# Minibinder variants against a bacterial putative ABC transporter ATP-binding protein

The target is a putative ABC transporter ATP-binding protein from bacteria.

Target sequence: MSAETIISIENVSKTFFMGDVKVPVLHEINLQIKQGDFVVIVGPSGSGKSTLLNLIGGLDRPTTGKIWFDRPEQQVSSFTDPQLTAYRREHVGFVFQFYNLVPTLTATENVQIASELSQEGMDPAGALELVGLEHRVEHFPSQMSGGEQQRVAIARAIAKNPRLLLCDEPTGALDLSTGRSILGVLHKLNQELGKTVVLITHNSAISEMATRTVHIGSGTIASMTENEHPISPEEISW

Starting binder sequence: SSEGLRFLQDLFGELTNYAIEDTKSPDKKKKFIKLRDEFEDMLENTPPEDKPETLKQLFRKLRDIINE

Backbone model:
């Protein structure tokens, strides 16, 4: 693994077992993610993109193959359950299509529960300011728009100062204008804070802002393309 | 989604374990341990369709203990 590589996926396959039924989802995936990348993984429903994101984030384990993290190299694919919990706690921030905010907590409280997991966690108000929500700190999710809820979810994800920001269809529930705004927040975190972003989507238009695009279909990588001239999120249309 | 629910379950478990280890109040520690027991009961015995609502209430209880 090169000095700039933060994630290395080596011949990874994933099969789910539903009783006696085998459901193969990923087949011999090979992928390297560099520190500071903005990677967009594009594929249709059922392509395996969410499964791949979950393996990178330590929410699940590969059936075969190896996943390496950081320098010095740590084999995430061989971690015990406590080690995976520590990996997620210290290094991984998640952003989901439907936010997954705790509805009985305010915006600040949703961010605070994540910042308390890290000794280097940032102040919740500071995290909310980074996402442009310094004036919504006392609101509950039900009092907020989808775009505002997604901004809180992003603030929650960055509050513990993670190495990886993993985004599962972060604009999938949003209109174009709001979706561009959310992509703008993620772009700012990548460009200004140097966060490594991995974003999965079925929407290929989003790949125009990526430094690298990965096309996945039927559990395999179909192509990988480096983008020398990513466009601004505001210029994306879909 | 199952991934989102799994994420929140992991978060609650980590926060509760951290709170048990970090608190200097014996009374709060007992409350955190009791709350962790409720969480483990939910994981084992609560029907999947009811877990999201139960987990929401567990997070409210956790916040209330922290803020005492």
């Amino acid at each position: 693994m090169s000095a700039e590589t933060i994630i290395s996926i080596e011949n990874v396959s994933k099969t789910f077992f539903m009783g006696d039924v085998k459901v193969p989802v990923l087949h011999e995936i090979n992928l390297q993610i560099k520190q500071g990348d903005f990677v967009v993984i594009v594929g249709p429903s059922g392509s395996g993109k969410s499964t791949l994101l979950n393996l990178i984030g330590g929410l699940d384990r590969p059936t075969t193959g190896k996943i390496w993290f950081d320098r010095p190299e740590q084999q995430v694919s061989s971690f015990t359950d406590p080690q995976l919990t520590a990996y997620r706690r210290e290094h991984v921030g998640f952003v989901f299509q439907f936010y997954n905010l705790v509805p009985t907590l305010t915006a600040t409280e949703n961010v605070q529960i994540a910042s308390e997991l890290s000794q280097e966690g940032m102040d919740p108000a500071g995290a909310l300011e980074l996402v442009g929500l310094e004036h919504r700190v006392e609101h509950f999710p039900s009092q907020m728009s989808g775009g505002e809820q997604q901004r809180v979810a992003i603030a929650r994800a960055i509050a513990k100062n993670p190495r990886l920001l993993l985004c599962d269809e972060p604009t999938g529930a949003l209109d174009l204008s709001t979706g561009r705004s959310i992509l703008g927040v993620l772009h700012k975190l990548n460009q200004e804070l140097g966060k490594t972003v991995v974003l999965i989507t079925h929407n290929s238009a989003i790949s125009e802002m990526a430094t690298r695009t990965v096309h996945i279909g039927s559990g395999t990588i179909a192509s990988m393309t480096e983008n020398e001239h990513p466009i601004s999120p505001e210029e994306i249309s879909w | 989604s199952s991934e989102g629910l799994r994420f929140l379950q992991d978060l609650f478990g980590e926060l509760t374990n951290y709170a048990i280890e970090d608190t200097k109040s014996p009374d709060k520690k007992k409350k955190f341990i009791k709350l962790r027991d409720e969480f483990e009961d939910m994981l084992e015995n609560t029907p999947p369709e009811d877990k999201p609502e139960t987990l929401k209430q567990l997070f409210r209880k956790l916040r209330d203990i922290i803020n005492e």

None of these binders has been made or assayed; all structures and binding outcomes are computed predictions.

1. Carrying F7Q in the binder, the modelled complex appears less stable than that of the parent, the best design so far and here the starting sequence. On the binder's first helix, F7 rests against the target's F94, F96 and R156. With glutamine there, the binder cannot be placed reliably, probably because a polar amide is a poor substitute for a ring beside aromatic side chains. F7 stays.

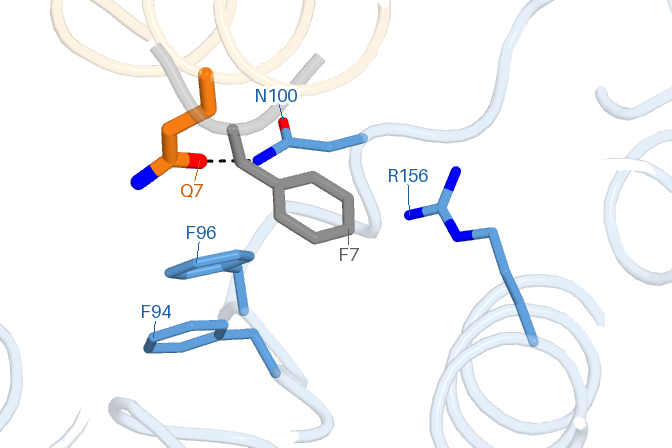
F7Q beside target residues F94, F96, N100 and R156, with the old side chain in gray, the new one in orange and the target's residues in blue. Only one of the repeated predictions is pictured each time, with dashes for its possible hydrogen bonds; only those that persist from model to model count as bonds in the text.

2. With D10G installed, the variant is predicted to bind about as well as the parent. D10, on the first helix, forms a salt bridge with the target's R88, whereas glycine makes no lasting contact. The bridge from the binder's R63 to the target's E109 also disappears. These charge pairs seem to bring little net benefit, but removing them gains nothing, and the parent is kept.

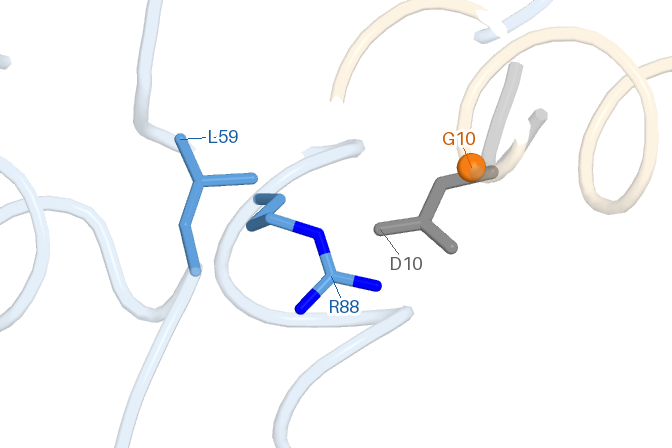
D10G with the target's L59 and R88.

3. With R60Y introduced, the binder's predicted affinity for the target falls. R60 lies on the third helix against the target's T104, and the tyrosine variant has no dependable bound arrangement. A rigid ring may fit this spot less well than a flexible, positively charged chain, though there are no new contacts to confirm it. R60 is retained.

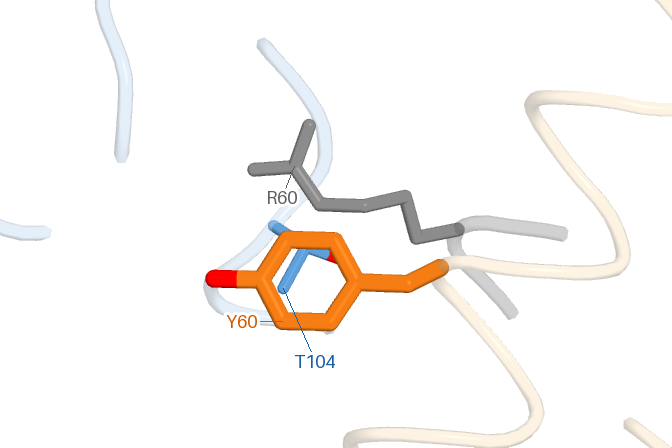
R60Y next to the target's T104.

4. Carrying R6K, the complex appears about as stable as the parent's in the prediction. R6, on the first helix, lies against the target's L59 and donates a hydrogen bond to its backbone. Lysine keeps the packing without the bond, which suggests that the bond adds little. The parent remains unchanged.

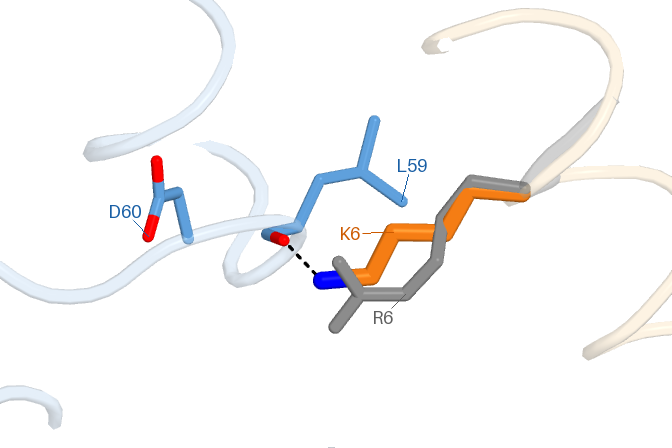
R6K with the target's L59 and D60.

5. With E14K installed, the variant is expected to be an inferior binder. E14 on the first helix touches the target's T85, and after the charge reversal no binding mode can be assigned with confidence. The target's R88 and R89 are close by, so repulsion of the lysine is a likely cause. The mutation is dropped.

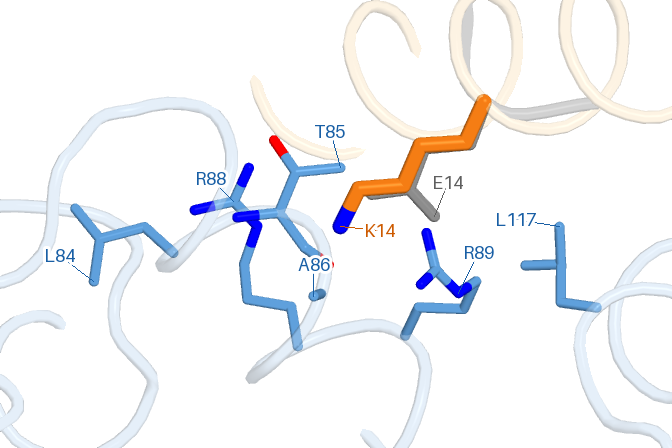
E14K laid onto the parent's pose, near the target's T85, R88, R89 and L117.

6. With D10I introduced, the computed affinity rises. Position 10 exchanges its salt bridge to the target's R88 for nonpolar contact with the target's L59, and the binder's Y18 comes to rest on the target's R89. Meanwhile, binder residues F7 and L11 lose touch with target residues R156 and I113 respectively, and the binder's R63 gives up its hydrogen bond to the target's T104 backbone. Since simply removing the aspartate in D10G is neutral, the gain plausibly comes from the hydrophobic surface that isoleucine adds. D10I is carried forward.

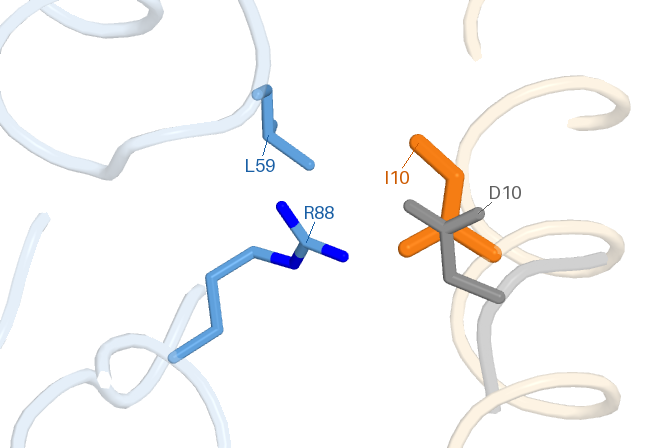
D10I with the target's L59 and R88.

7. Carrying I66Y, the modelled complex appears less stable than that of the new parent. Near the end of the third helix, either side chain lies against the target's E116. The binder's Y18 leaves the target's R89, while its F7 regains the target's R156 and its R63 again bonds to the target's T104 backbone. The larger ring may shift how the binder sits, but these mixed changes give no clear explanation. I66 stays.

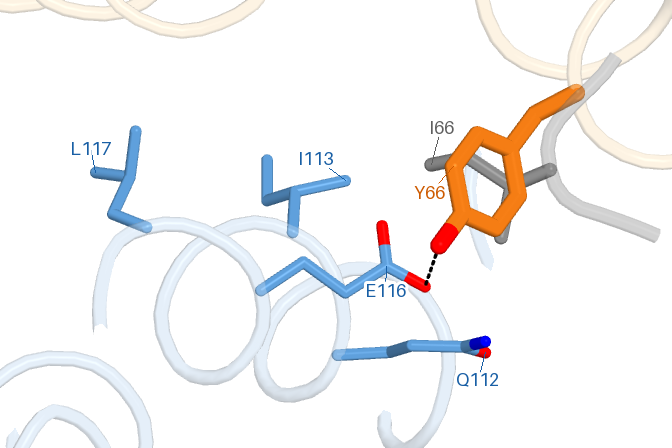
I66Y among the target's Q112, I113, E116 and L117.

8. With E14D installed, the variant is predicted to be a far superior binder. In this parent, E14 already touches the target's T85 and pairs with its R88. Aspartate, shorter by a methylene group, preserves both interactions and adds a hydrogen bond to T85. The binder's Y18 now also meets T85 and bonds to the target's R89 backbone, and the binder's F7 reaches the target's N100. The shorter acid probably holds its carboxylate where it can serve T85 and R88 together, with less flexibility to lose on binding. The parent becomes D10I/E14D.

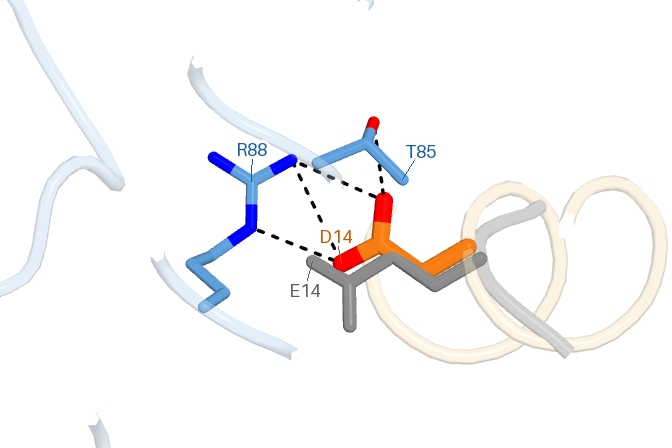
E14D with the target's T85 and R88.

9. With R63K introduced, the predicted affinity drops. At this third-helix position, lysine contacts the target's L105 and E109 and forms a salt bridge with E109, just as arginine does. Elsewhere, the binder's I66 parts from the target's L117, and the binder's E3 gains a hydrogen bond to the target's N54. The local contacts do not account for the decline, and the mutation is set aside.

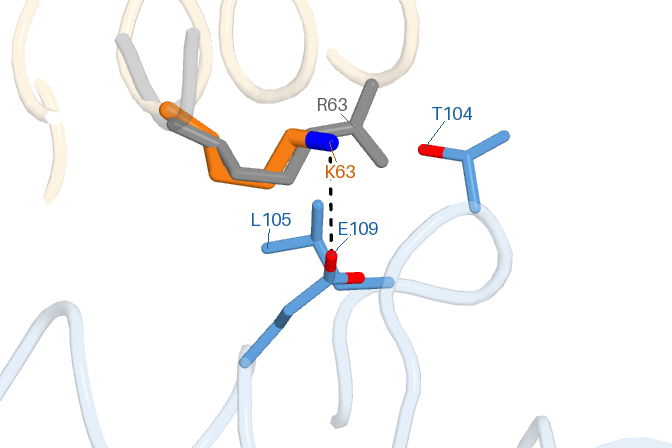
R63K beside the target's T104, L105 and E109.

10. Carrying D14K, the computed complex appears far less stable than the parent's. D14 hydrogen-bonds to the target's T85 and pairs with its R88, whereas the lysine variant yields no trustworthy placement. As with E14K, the likely trouble is a positive charge facing an arginine, now at the cost of a particularly well-suited acid. D14 is kept.

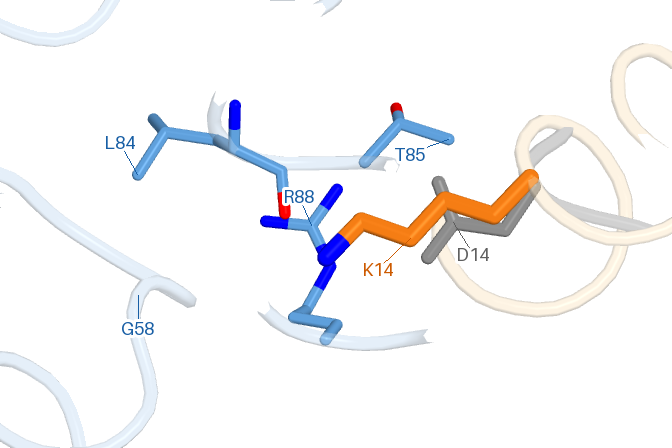
D14K laid onto the parent's pose, near the target's G58, L84, T85 and R88.

11. With F7I installed, the variant is expected to be a much poorer binder. F7 here spans the target's L59, F94, F96 and N100, while isoleucine reaches only F96 and N100. The binder's L8 picks up contact with N100, but its K56 loses a backbone hydrogen bond to the target's T104 and its I66 leaves the target's L117. Taken with F7Q, this suggests that hydrophobicity alone is insufficient and that the site needs the reach and flat face of a ring. The parent keeps F7.

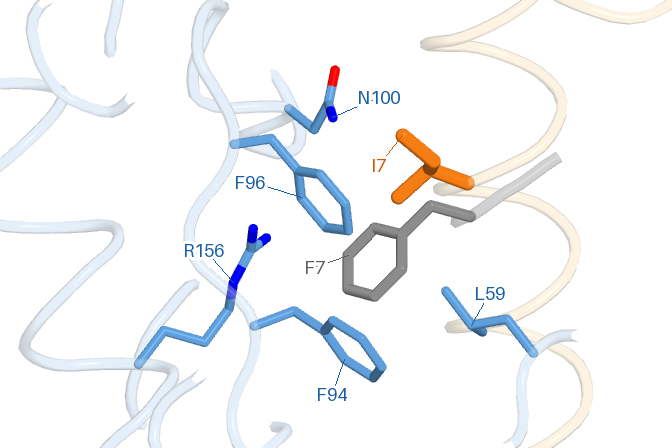
F7I among the target's L59, F94, F96, N100 and R156.

12. With R63V introduced, the modelled affinity increases. Valine still lies against the target's L105 and E109, though the salt bridge is gone. On the binder, L11 regains the target's I113, Y18 meets the target's E116, and R60 bonds to the target's T104 backbone. In exchange, F7 loses the target's N100, and Y18 loses its contact with the target's T85 and its bond to the R89 backbone. Given that lysine keeps the bridge yet fares worse, a compact nonpolar group seems to suit this site better than a long cation. The parent becomes D10I/E14D/R63V.

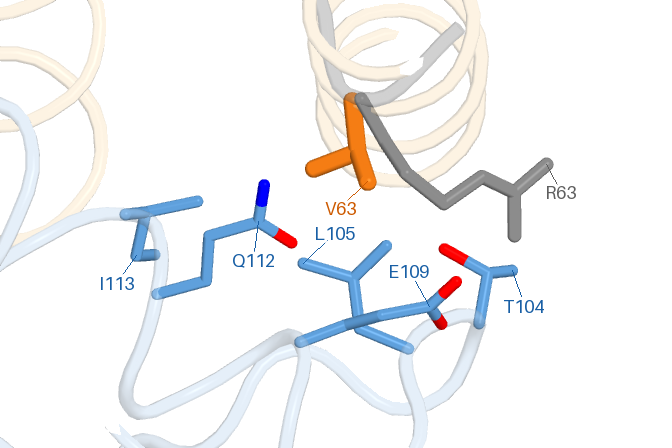
R63V with the target's T104, L105, E109, Q112 and I113.

13. Carrying I65V, the predicted complex appears about as stable as the parent's. Neither side chain at this third-helix position makes sustained contact with the target, so trimming a carbon presumably leaves the interface alone. The mutation is not taken forward.

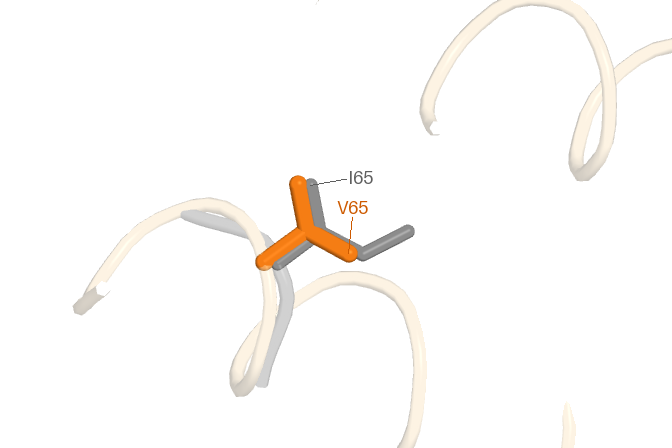
I65V, with no target residue near enough to be drawn.

14. With D14Y installed, the variant is predicted to be a far inferior binder. Tyrosine spreads over the target's T85, R88, R89 and L117, hydrogen-bonding to R88 and the T85 backbone, but it cannot form aspartate's salt bridge. The binder's I10 loses the target's L59 and its Y18 loses the target's R89 and E116, although its L11 gains the target's L117. The ring's broader contact apparently cannot repay the missing charge and the disturbance to its neighbours. D14 stays.

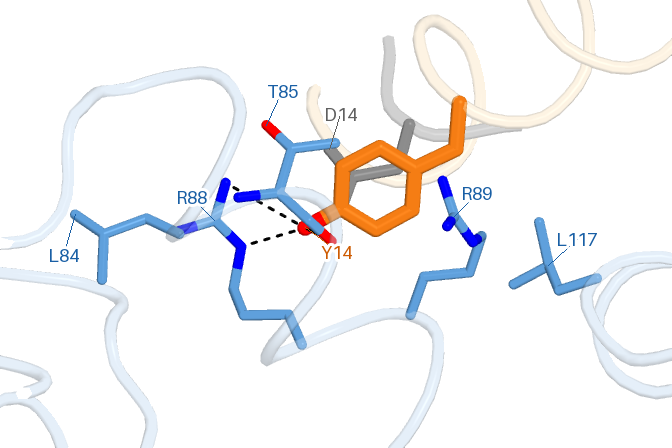
D14Y among the target's L84, T85, R88, R89 and L117.

15. With V63I introduced, the computed affinity holds steady. Isoleucine keeps valine's contacts with the target's L105 and E109 and extends to its Q112 and I113. Either branched nonpolar residue seems adequate, with no evident reward for the extra reach. V63 remains in the parent.

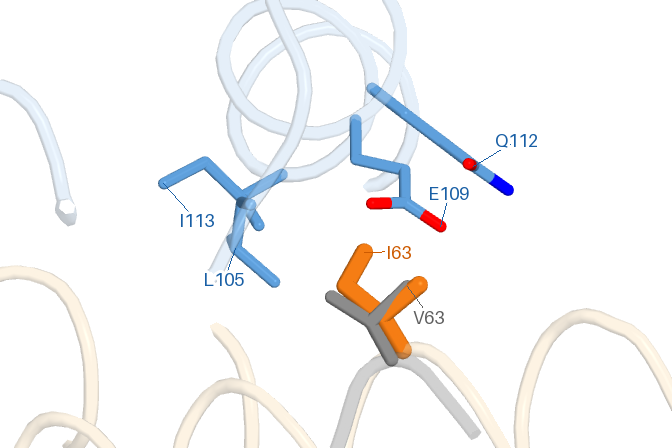
V63I beside the target's L105, E109, Q112 and I113.

16. Carrying L11M, the modelled complex appears roughly as stable as the parent's. Leucine and methionine both meet the target's I113 from the first helix, and their similar size and nonpolar character probably make them interchangeable here. L11 is retained.

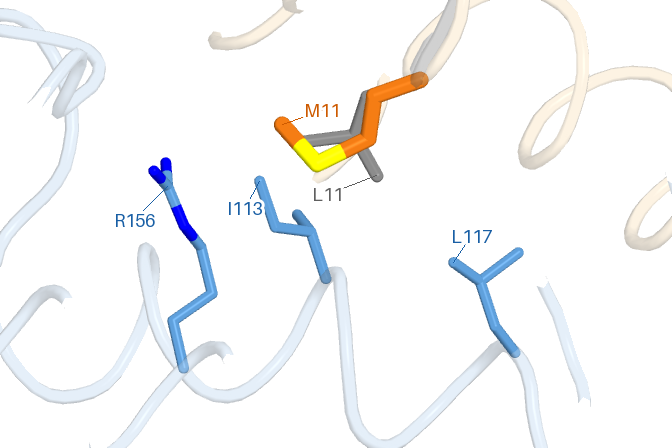
L11M with the target's I113, L117 and R156.

17. With L15S installed, the variant is expected to be an equivalent binder. L15, on the first helix, covers the target's I113, E116 and L117, whereas serine makes a hydrogen bond to the I113 backbone. The binder's F7 and L11 also gain contact with the target's N100 and R156 respectively. These additions may offset the lost packing. The parent keeps L15.

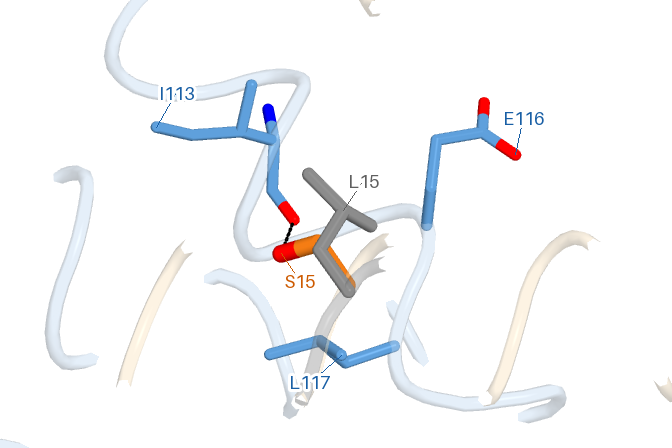
L15S beside the target's I113, E116 and L117.

The best design overall is D10I/E14D/R63V. It has a confidently modelled interface and is predicted to bind far better than the starting sequence.

Final binder sequence: SSEGLRFLQILFGDLTNYAIEDTKSPDKKKKFIKLRDEFEDMLENTPPEDKPETLKQLFRKLVDIINE

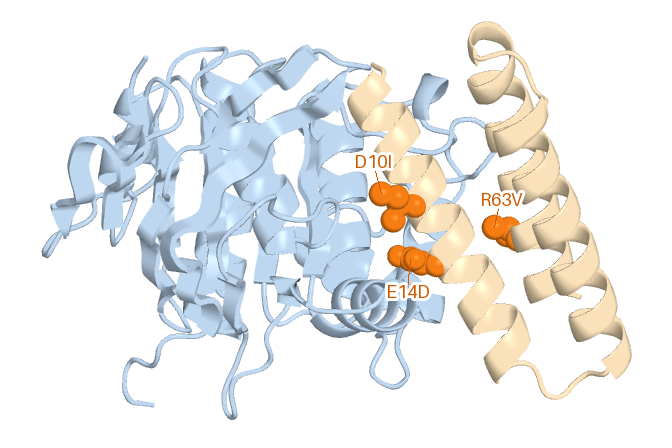
The whole final complex, with the target in pale blue, the binder in pale orange and the side chains that differ from the start as orange spheres.

On the binder's first helix, the predictions most strongly favor phenylalanine at position 7, against the target's L59, F94 and F96, and aspartate at position 14, engaging the target's T85 and R88. Between them, they prefer isoleucine at position 10, beside the target's L59, to an acid or glycine. There is more freedom at binder positions 6, 11 and 15, where lysine, methionine and serine respectively are each tolerated as single mutations. The binder's Y18 lies over the target's R89, E116 and L117, but no variant isolates its contribution.

On the third helix, the predictions favor valine or isoleucine at position 63, against the target's L105 and E109. They also favor keeping arginine at position 60, which in the final model bonds to the target's T104 backbone and pairs with its E109, and isoleucine at position 66, beside the target's E116. The binder's K56, F59 and N67 also touch the target, though their preferences are unexplored.

The changes predicted to weaken binding are glutamine or isoleucine at binder position 7, a positive charge or a bulky ring at 14, tyrosine at 60 or 66, and a long cation at 63. Even glutamate at 14 falls well short of aspartate. Salt bridges are best judged site by site: the models favor keeping the one at position 14, while at positions 10 and 63 they prefer a branched nonpolar side chain.